Scientist: The target is protein FraH from cyanobacteria, and the binder is an antibody Fv.

Target: MEMPQGLEIIHIGKPNEQIPPDLDVSGLPDADVVSRIHADIRNEAGIFYIEDVGSSNGTYINYNALSPGNRHRLRPGDRISLGKGDLVTFIFQLS

Starting design: VH: EVKLLESGPGLVAPSESLSITCTISGFPVSKLAVSWIRQPPGKGLEWLGVIWTDGDTEFNSLFKSRLSITRDNSKSQVFLEMDSLQTDDTAMYYCAKLYLAGALDYWGQGTSVTVSS VL: EIVMTQSPKFMSTSIGDRVNITCKATQNVYYYVTWYQQKPGQSPQALIFLAALRSTGVPARFTGSGSGTDFTLTINNVKSEDLADYFCLQSASSSETFGSGTKLEIK

Predicted complex (target, then binder):
């Protein structure tokens, strides 16, 4: 079994010239609370992690703050909120 | 202000084990991921490993069989253990605070370890 | 293991010059590159993270560029205090890797 050629990183945020997002939330209501370079999801050999990469308003996993420099192993059903107040929220799913 | 300070044995005999303590102040250690780095004399930096806030660890694959990293949040300390030292393990050893995206913002001053008979 | 090949190994330059230091990764590391400066007798300090973002307090004459596998640290208007070793670090993989280092000497 060839492992892990599966290092994939998904950038979450809004358009910018330095680190363009793969998941662009600029079209969503309340996207002004989201930083242009907000959070990354890393898939390393089928294990998914999320990390806040310098957001102004924070990243919250299941209502708990995820400090920059920490990571959280994502499981299906996890709530990912960009900024306080549950304004921009995603549910992590594997399909 | 976050400060990190390494404390180690200085001199270690070949084939023996190394234990280094990183003492952290100015921030709750329970909220810090801490990395270990070494630098042989006159040479470059070698990333050794990291301990995350939940106690999970990752290691440089070249050293993985010889390394252990643990934490004691009640003492504000992180520990590096390395087995089976040889002379080429002589280096300055650093602990550093993870900032974001793997970047290290606060470094200790380092502790010198010499492996010699 | 992701290998970061850093060049040049050694560079001698004059005050006011522009210096480029490169790192090449053996595979895609996205934007996960940090540049460090290590002055003589000191611990390393981060200059640039996420390939191009300056750390707090770093002069604007330090810039980073690149993505994927090819990365450059540029020092514009070199000053005497820039005498240091410079290292790149990839952190795209959970097992991080430093480049071999560049020694910058000021004439």
């Amino acid at each position: 079994m060839e492992m892990p050629q599966g290092l994939e990183i998904i950038h979450i945020g809004k358009p910018n010239e330095q680190i363009p997002p793969d998941l662009d939330v600029s079209g969503l209501p309340d996207a002004d609370v989201v930083s242009r370079i907000h959070a990354d999801i890393r898939n390393e050999a089928g294990i998914f992690y999320i990390e806040d990469v310098g957001s102004s308003n924070g990243t919250y996993i299941n209502y708990n703050a995820l400090s920059p420099g920490n990571r959280h192993r994502l499981r299906p059903g996890d709530r990912i909120s960009l900024g306080k107040g549950d304004l921009v929220t995603f549910i992590f799913q594997l399909s | 202000e976050v400060k990190l300070l390494e404390s180690g044995p200085g001199l270690v005999a070949p084939s023996e084990s190394l234990s280094i303590t990183c003492t952290i102040s100015g921030f709750p250690v329970s909220k810090l991921a801490v990395s270990w780095i070494r630098q042989p004399p006159g040479k470059g930096l070698e990333w050794l490993g990291v301990i995350w806030t939940d106690g999970d660890t990752e290691f440089n694959s070249l050293f993985k069989s010889r390394l252990s990293i643990t934490r004691d949040n009640s003492k504000s300390q992180v520990f590096l253990e390395m087995d089976s030292l040889q002379t080429d393990d002589t280096a300055m050893y650093y602990c550093a605070k993870l900032y974001l995206a793997g970047a290290l913002d606060y470094w200790g001053q380092g502790t010198s370890v010499t492996v010699s008979s | 293991e992701i290998v970061m090949t850093q060049s040049p190994k050694f560079m001698s330059t004059s005050i006011g010059d522009r210096v480029n230091i490169t790192c090449k990764a053996t595979q895609n590391v996205y934007y996960y590159v940090t540049w460090y400066q290590q002055k003589p007798g000191q611990s390393p300090q981060a200059l640039i993270f996420l390939a191009a973002l300056r750390s707090t307090g770093v002069p604007a004459r330090f810039t980073g560029s690149g993505s994927g596998t090819d990365f450059t640290l540029t020092i514009n208007n070199v000053k005497s205090e820039d005498l240091a070793d410079y290292f790149c670090l990839q952190s795209a993989s959970s097992s991080e890797t430093f480049g071999s280092g560049t020694k910058l000497e000021i004439k």

Where is the site?

Colleague: It spans several strands and neighboring loops. All structures and outcomes here are computed, with none confirmed by experiment. HC and LC mark the binder's heavy and light chains, unmarked residues are the target's, and each chain is numbered sequentially. Every step builds on the best design so far, the reference, and its swaps stay only if it ranks better.

Scientist: What about HC D to N at position 56 with LC S to D at position 93?

Colleague: HC D56 forms a salt bridge with R71, and LC S93 hydrogen-bonds to E44. The pair ranks worse. Both interactions vanish, probably because asparagine lacks the charge R71 attracts and aspartate suits acidic E44 poorly.

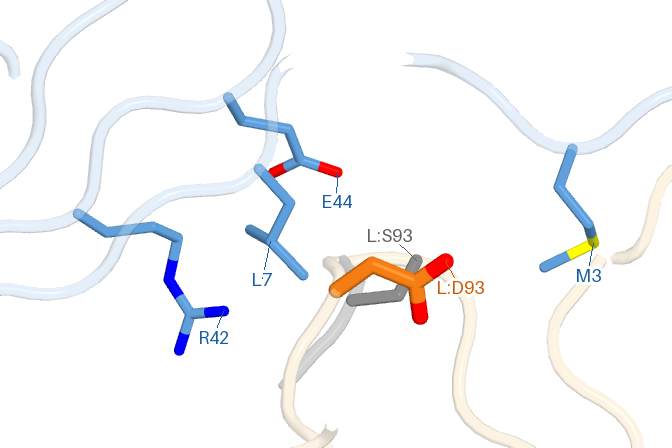
LC S to D at position 93 near L7, R42 and E44, with the old side chain gray, the new orange and target residues blue. The close-ups each come from a single predicted structure, whose polar contacts are dashed; the text counts only contacts that most of the models share.

Scientist: And LC Y to R at positions 31 and 32?

Colleague: In CDR-L1, LC Y31 lies against H11 and I19, while LC Y32 contacts I9 and hydrogen-bonds to D40. The ranking is essentially unchanged. LC R32 forms salt bridges with D40 and E51, perhaps offset by losing the H11 contact and backbone hydrogen bonds elsewhere.

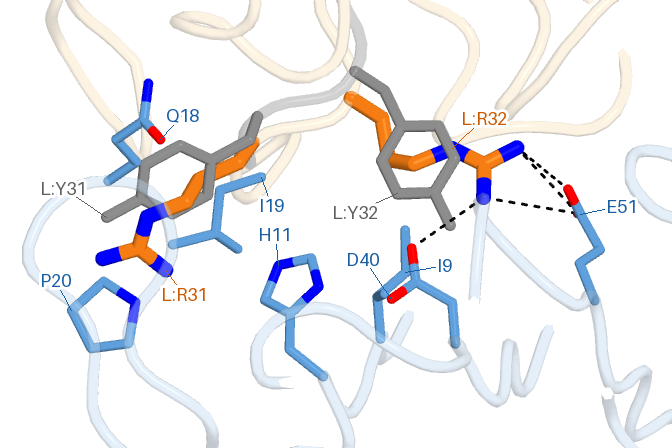
LC Y to R at positions 31 and 32, near I19, D40 and E51.

Scientist: LC Y to T at position 30, plus LC S to L at position 94?

Colleague: LC Y30 rests on E8 and I9, and LC S94 hydrogen-bonds to E44. This is computed to be unfavorable. Threonine meets H11 instead, and CDR-L3 loses its bonds to E44; either change could be responsible.

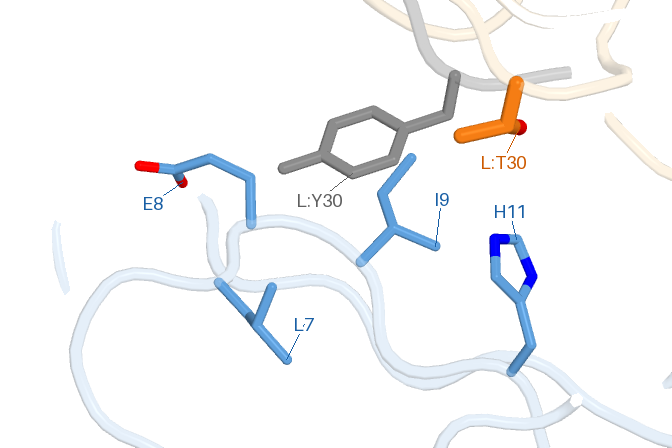
LC Y to T at position 30, near E8, I9 and H11.

Scientist: How about LC L to E at position 53 and LC S to E at position 94?

Colleague: LC L53 grazes Q18 and I37, while LC S94 holds E44. The result is inferior by the score. LC E53 finds no lasting partner, and LC E94 sits near E44, suggesting repulsion.

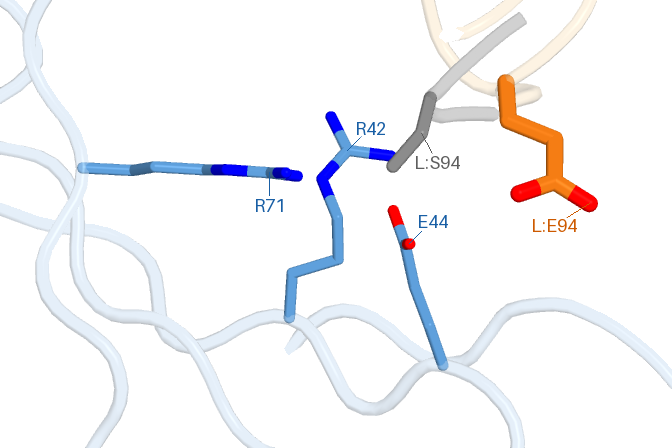
LC S to E at position 94, near R42, E44 and R71.

Scientist: LC Y to K at position 32 with LC L to F at position 50?

Colleague: The tyrosine contacts I9 and D40, the leucine I19. This ranks about level, so the reference stays. Lysine pairs with D40 and E51, and phenylalanine adds H11, I37 and V53. Lost contacts with G69 and R42 may cancel those gains.

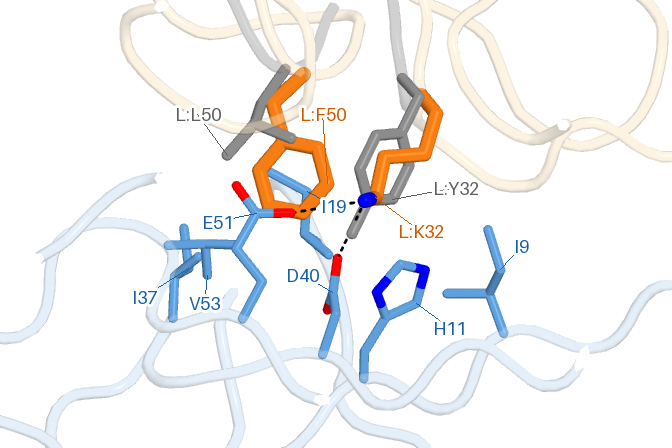
LC Y to K at position 32 and L to F at position 50, near I19, D40 and E51.

Scientist: What of HC L to K at position 100 and LC Y to R at position 31?

Colleague: HC L100, in CDR-H3, leans on V53, and LC Y31 on H11 and I19. Together they rank worse. Arginine adds a salt bridge to D40, but lysine shifts to G54, so giving up hydrophobic contact with V53 may be the cost.

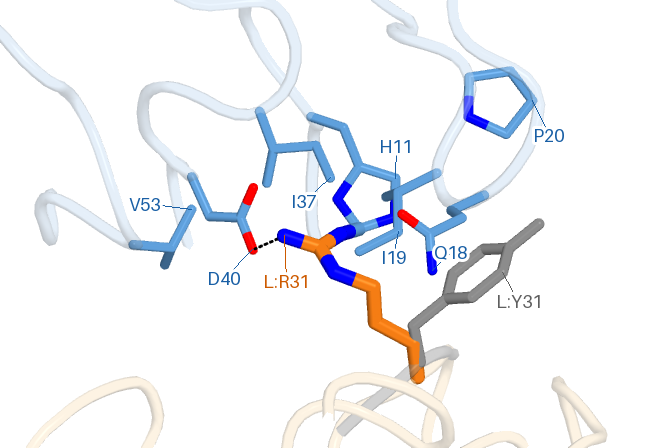
LC Y to R at position 31, near H11, I19 and D40.

Scientist: HC W to F at position 52 with HC T to A at position 53?

Colleague: Both CDR-H2 residues touch N70, and the tryptophan also meets R71. This is superior by the score and becomes the reference. Phenylalanine keeps R71, while the backbones of HC A53 and HC K31 now hydrogen-bond to N70. E51 trades its bond with HC A101 for one with LC Y32. Smaller side chains plausibly let the backbone approach N70, though neither swap is tested alone.

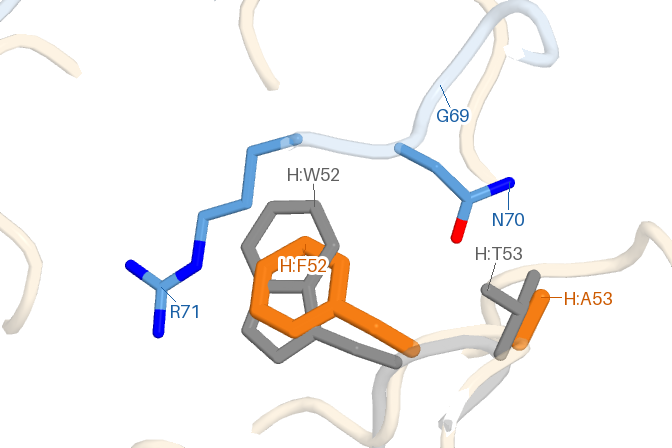
HC W to F at position 52 and T to A at position 53, near N70 and R71.

Scientist: And HC D to I at position 56 with HC A to N at position 101?

Colleague: HC D56 pairs with R71, and HC A101 brushes E51 and V53. The design ranks far worse. Its placement is too uncertain to read contacts from, so lost charge pairing and crowding are only guesses.

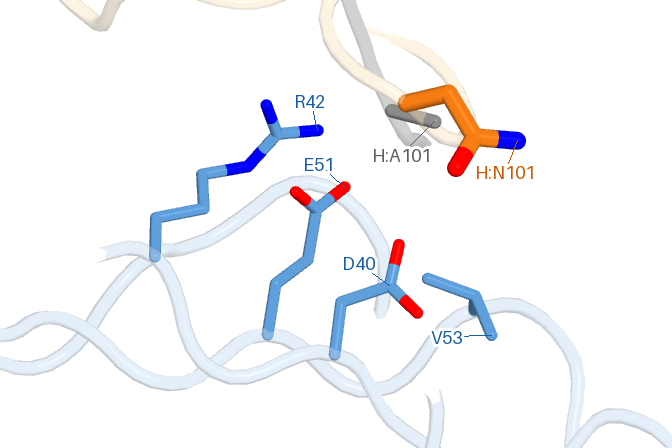
HC A to N at position 101, near E51 and V53.

Scientist: HC L to E at position 98, plus LC Y to Q at position 30?

Colleague: HC L98 sits against G69; LC Y30 covers E8, I9 and H11 and bonds to I9's backbone. This is computed to be strongly unfavorable. Glutamate still touches G69, and glutamine hydrogen-bonds to I9 and H11. Burying a charge or losing the ring's broad surface might explain it.

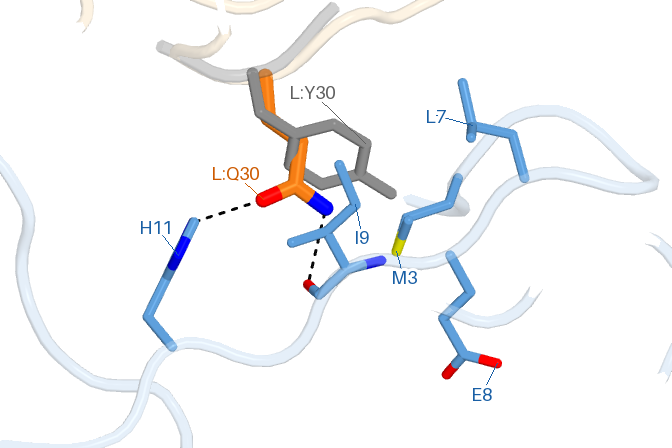
LC Y to Q at position 30, near E8, I9 and H11.

Scientist: What about HC K to Y at position 31 with HC F to W at position 52?

Colleague: HC K31 contacts S67 and N70, and HC F52 contacts R71. The combination is inferior by the score. Tyrosine keeps the backbone bond to N70 but loses S67, while tryptophan touches N70 again. Extra bulk may fit this loop poorly.

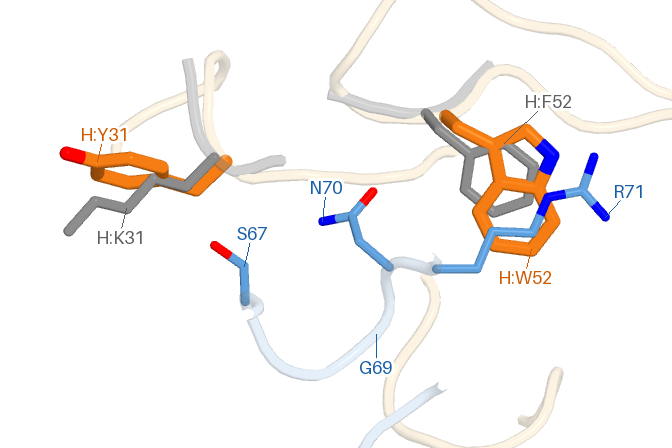
HC K to Y at position 31 and F to W at position 52, near S67, N70 and R71.

Scientist: HC F to L at position 52 and HC T to G at position 57?

Colleague: The phenylalanine lies against R71, which the threonine only skims. This ranks much worse. Leucine hardly reaches R71, glycine has no stable contact, and HC D56 loses its salt bridge. The ring may position R71, or glycine may loosen the loop.

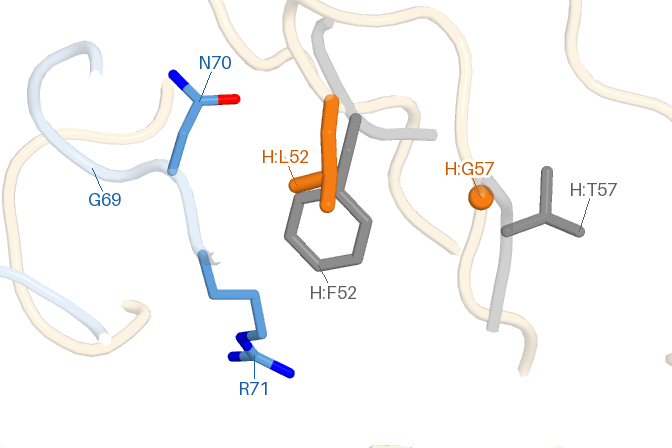
HC F to L at position 52 and T to G at position 57, near N70 and R71.

Scientist: Then HC F to Y at position 52 with LC S to L at position 93?

Colleague: HC F52 meets R71, and LC S93 now lightly touches L7, R42 and E44. The step is computed to be unfavorable. Tyrosine retains R71 and leucine settles on L7, but LC S94 loses its backbone bond to E44, which now lies near acidic HC E58. That disturbance could be the cause.

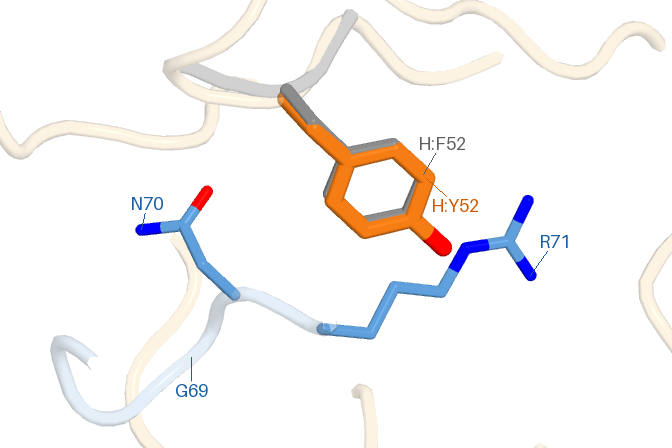
HC F to Y at position 52, near N70 and R71.

Scientist: LC Y to L at position 30, plus LC L to T at position 53?

Colleague: LC Y30 spans E8, I9 and H11, while LC L53 grazes Q18. This is markedly inferior by the score. Threonine still grazes Q18, but LC L30 keeps only I9, without the hydrogen bond, and bonds to E44 and E51 disappear elsewhere. Losing the tyrosine seems the likelier problem, though it is not isolated.

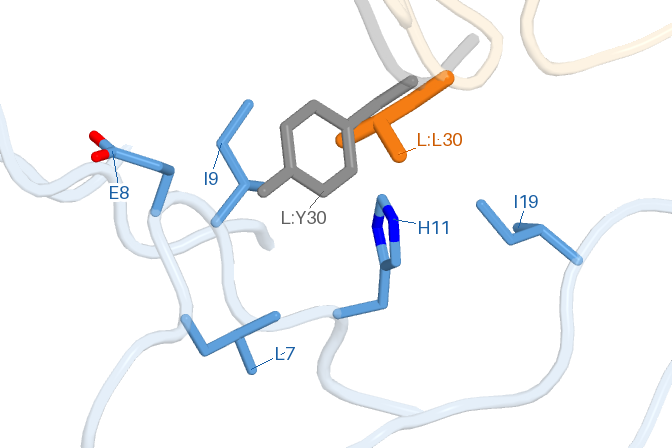
LC Y to L at position 30, near E8, I9 and H11.

Scientist: How about HC Y to W at position 99 and LC Q to L at position 27?

Colleague: HC Y99 bonds to G69 backbone to backbone, and LC Q27 just reaches L7. The pair ranks worse. Both interactions fade, possibly in part because the larger ring displaces the CDR-H3 backbone.

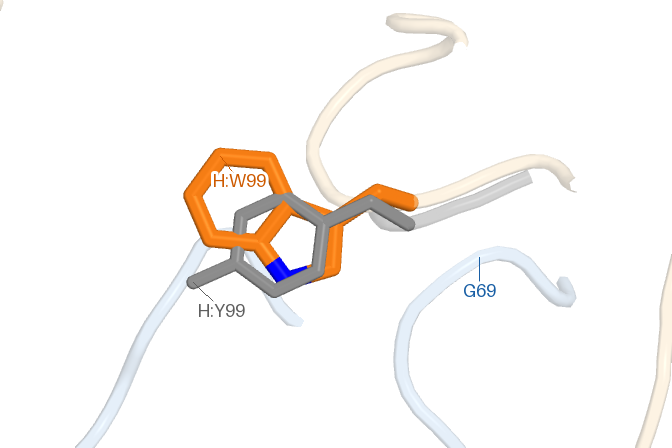
HC Y to W at position 99, near G69.

Scientist: HC K to E at position 31 with LC A to V at position 52?

Colleague: HC K31 touches S67 and bonds through its backbone to N70; LC A52 skims Q18. This is computed to be favorable, and both swaps join the reference. Glutamate preserves the lysine's contacts, valine nestles against Q18 and I19, LC L53 gains I37, and HC L100 gains G54. Fuller packing is a plausible reason, although the charge reversal may contribute.

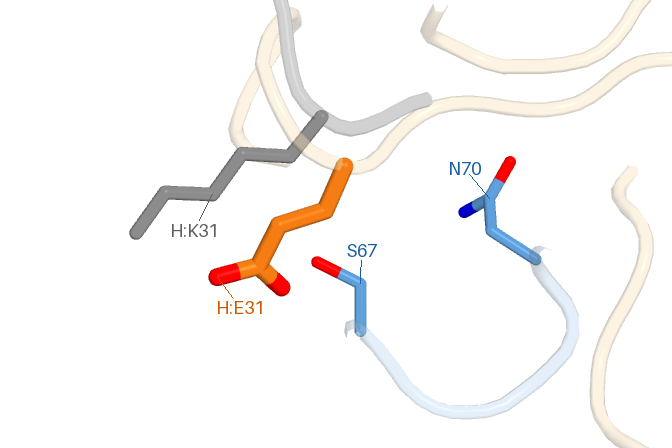
HC K to E at position 31, near S67 and N70.

Scientist: And HC L to V at position 98 with LC L to G at position 50?

Colleague: These leucines rest on G69 and I19, respectively. The design ranks worse. Valine keeps G69, but HC Y99 loses its bond there. Glycine scarcely reaches I19, and LC V52 loses it too. The shorter residues probably leave both loops less supported.

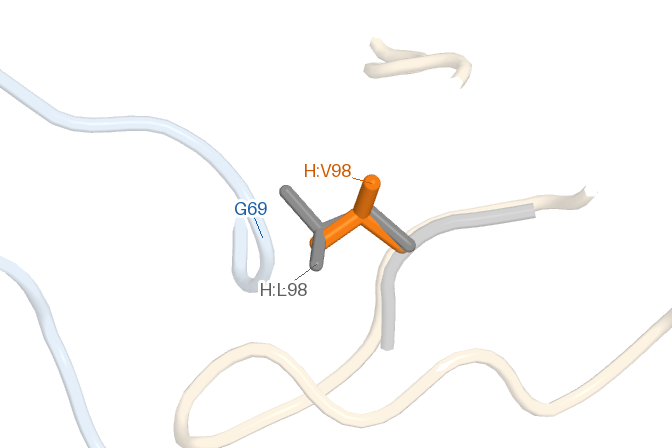
HC L to V at position 98, near G69.

Scientist: Which design is best overall?

Colleague: It carries HC K to E at position 31, HC W to F at position 52, HC T to A at position 53 and LC A to V at position 52. It ranks far better than the start, with a confidently predicted interface.

Final design: VH: EVKLLESGPGLVAPSESLSITCTISGFPVSELAVSWIRQPPGKGLEWLGVIFADGDTEFNSLFKSRLSITRDNSKSQVFLEMDSLQTDDTAMYYCAKLYLAGALDYWGQGTSVTVSS VL: EIVMTQSPKFMSTSIGDRVNITCKATQNVYYYVTWYQQKPGQSPQALIFLAVLRSTGVPARFTGSGSGTDFTLTINNVKSEDLADYFCLQSASSSETFGSGTKLEIK

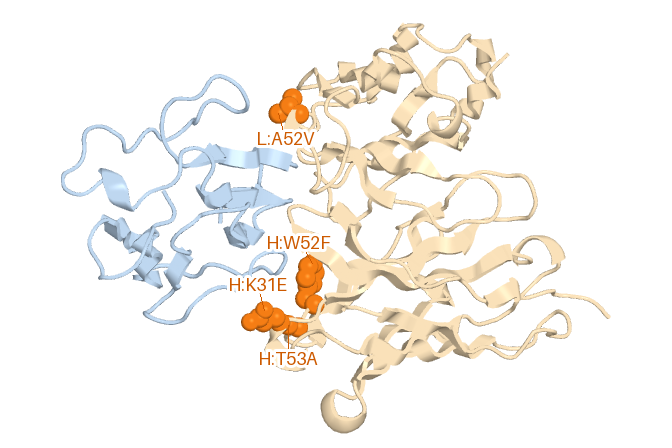
The final complex, with the target pale blue, the binder pale orange and side chains that differ from the start as orange spheres.

Scientist: So what does this target want?

Colleague: Around R71, the predictions favor aromatic HC F52 and acidic HC D56 and HC E58, with small HC A53 and the backbone of HC E31 meeting N70. They favor leucines at HC 98 and 100 against G69 and V53, flanking HC Y99's backbone bond. Tyrosines at LC 30 to 32 cover the strands, hydrophobic residues at LC 50, 52 and 53 cover Q18, I19 and I37, and small residues at LC 91 to 94 allow hydrogen bonds to R42 and E44.

Paired swaps blur individual blame, but designs rank lower when they remove LC Y30's ring or HC D56's charge, put acids beside E44, or trim the contacting leucines. Added salt bridges to D40 and E51 bring no predicted gain in these combinations.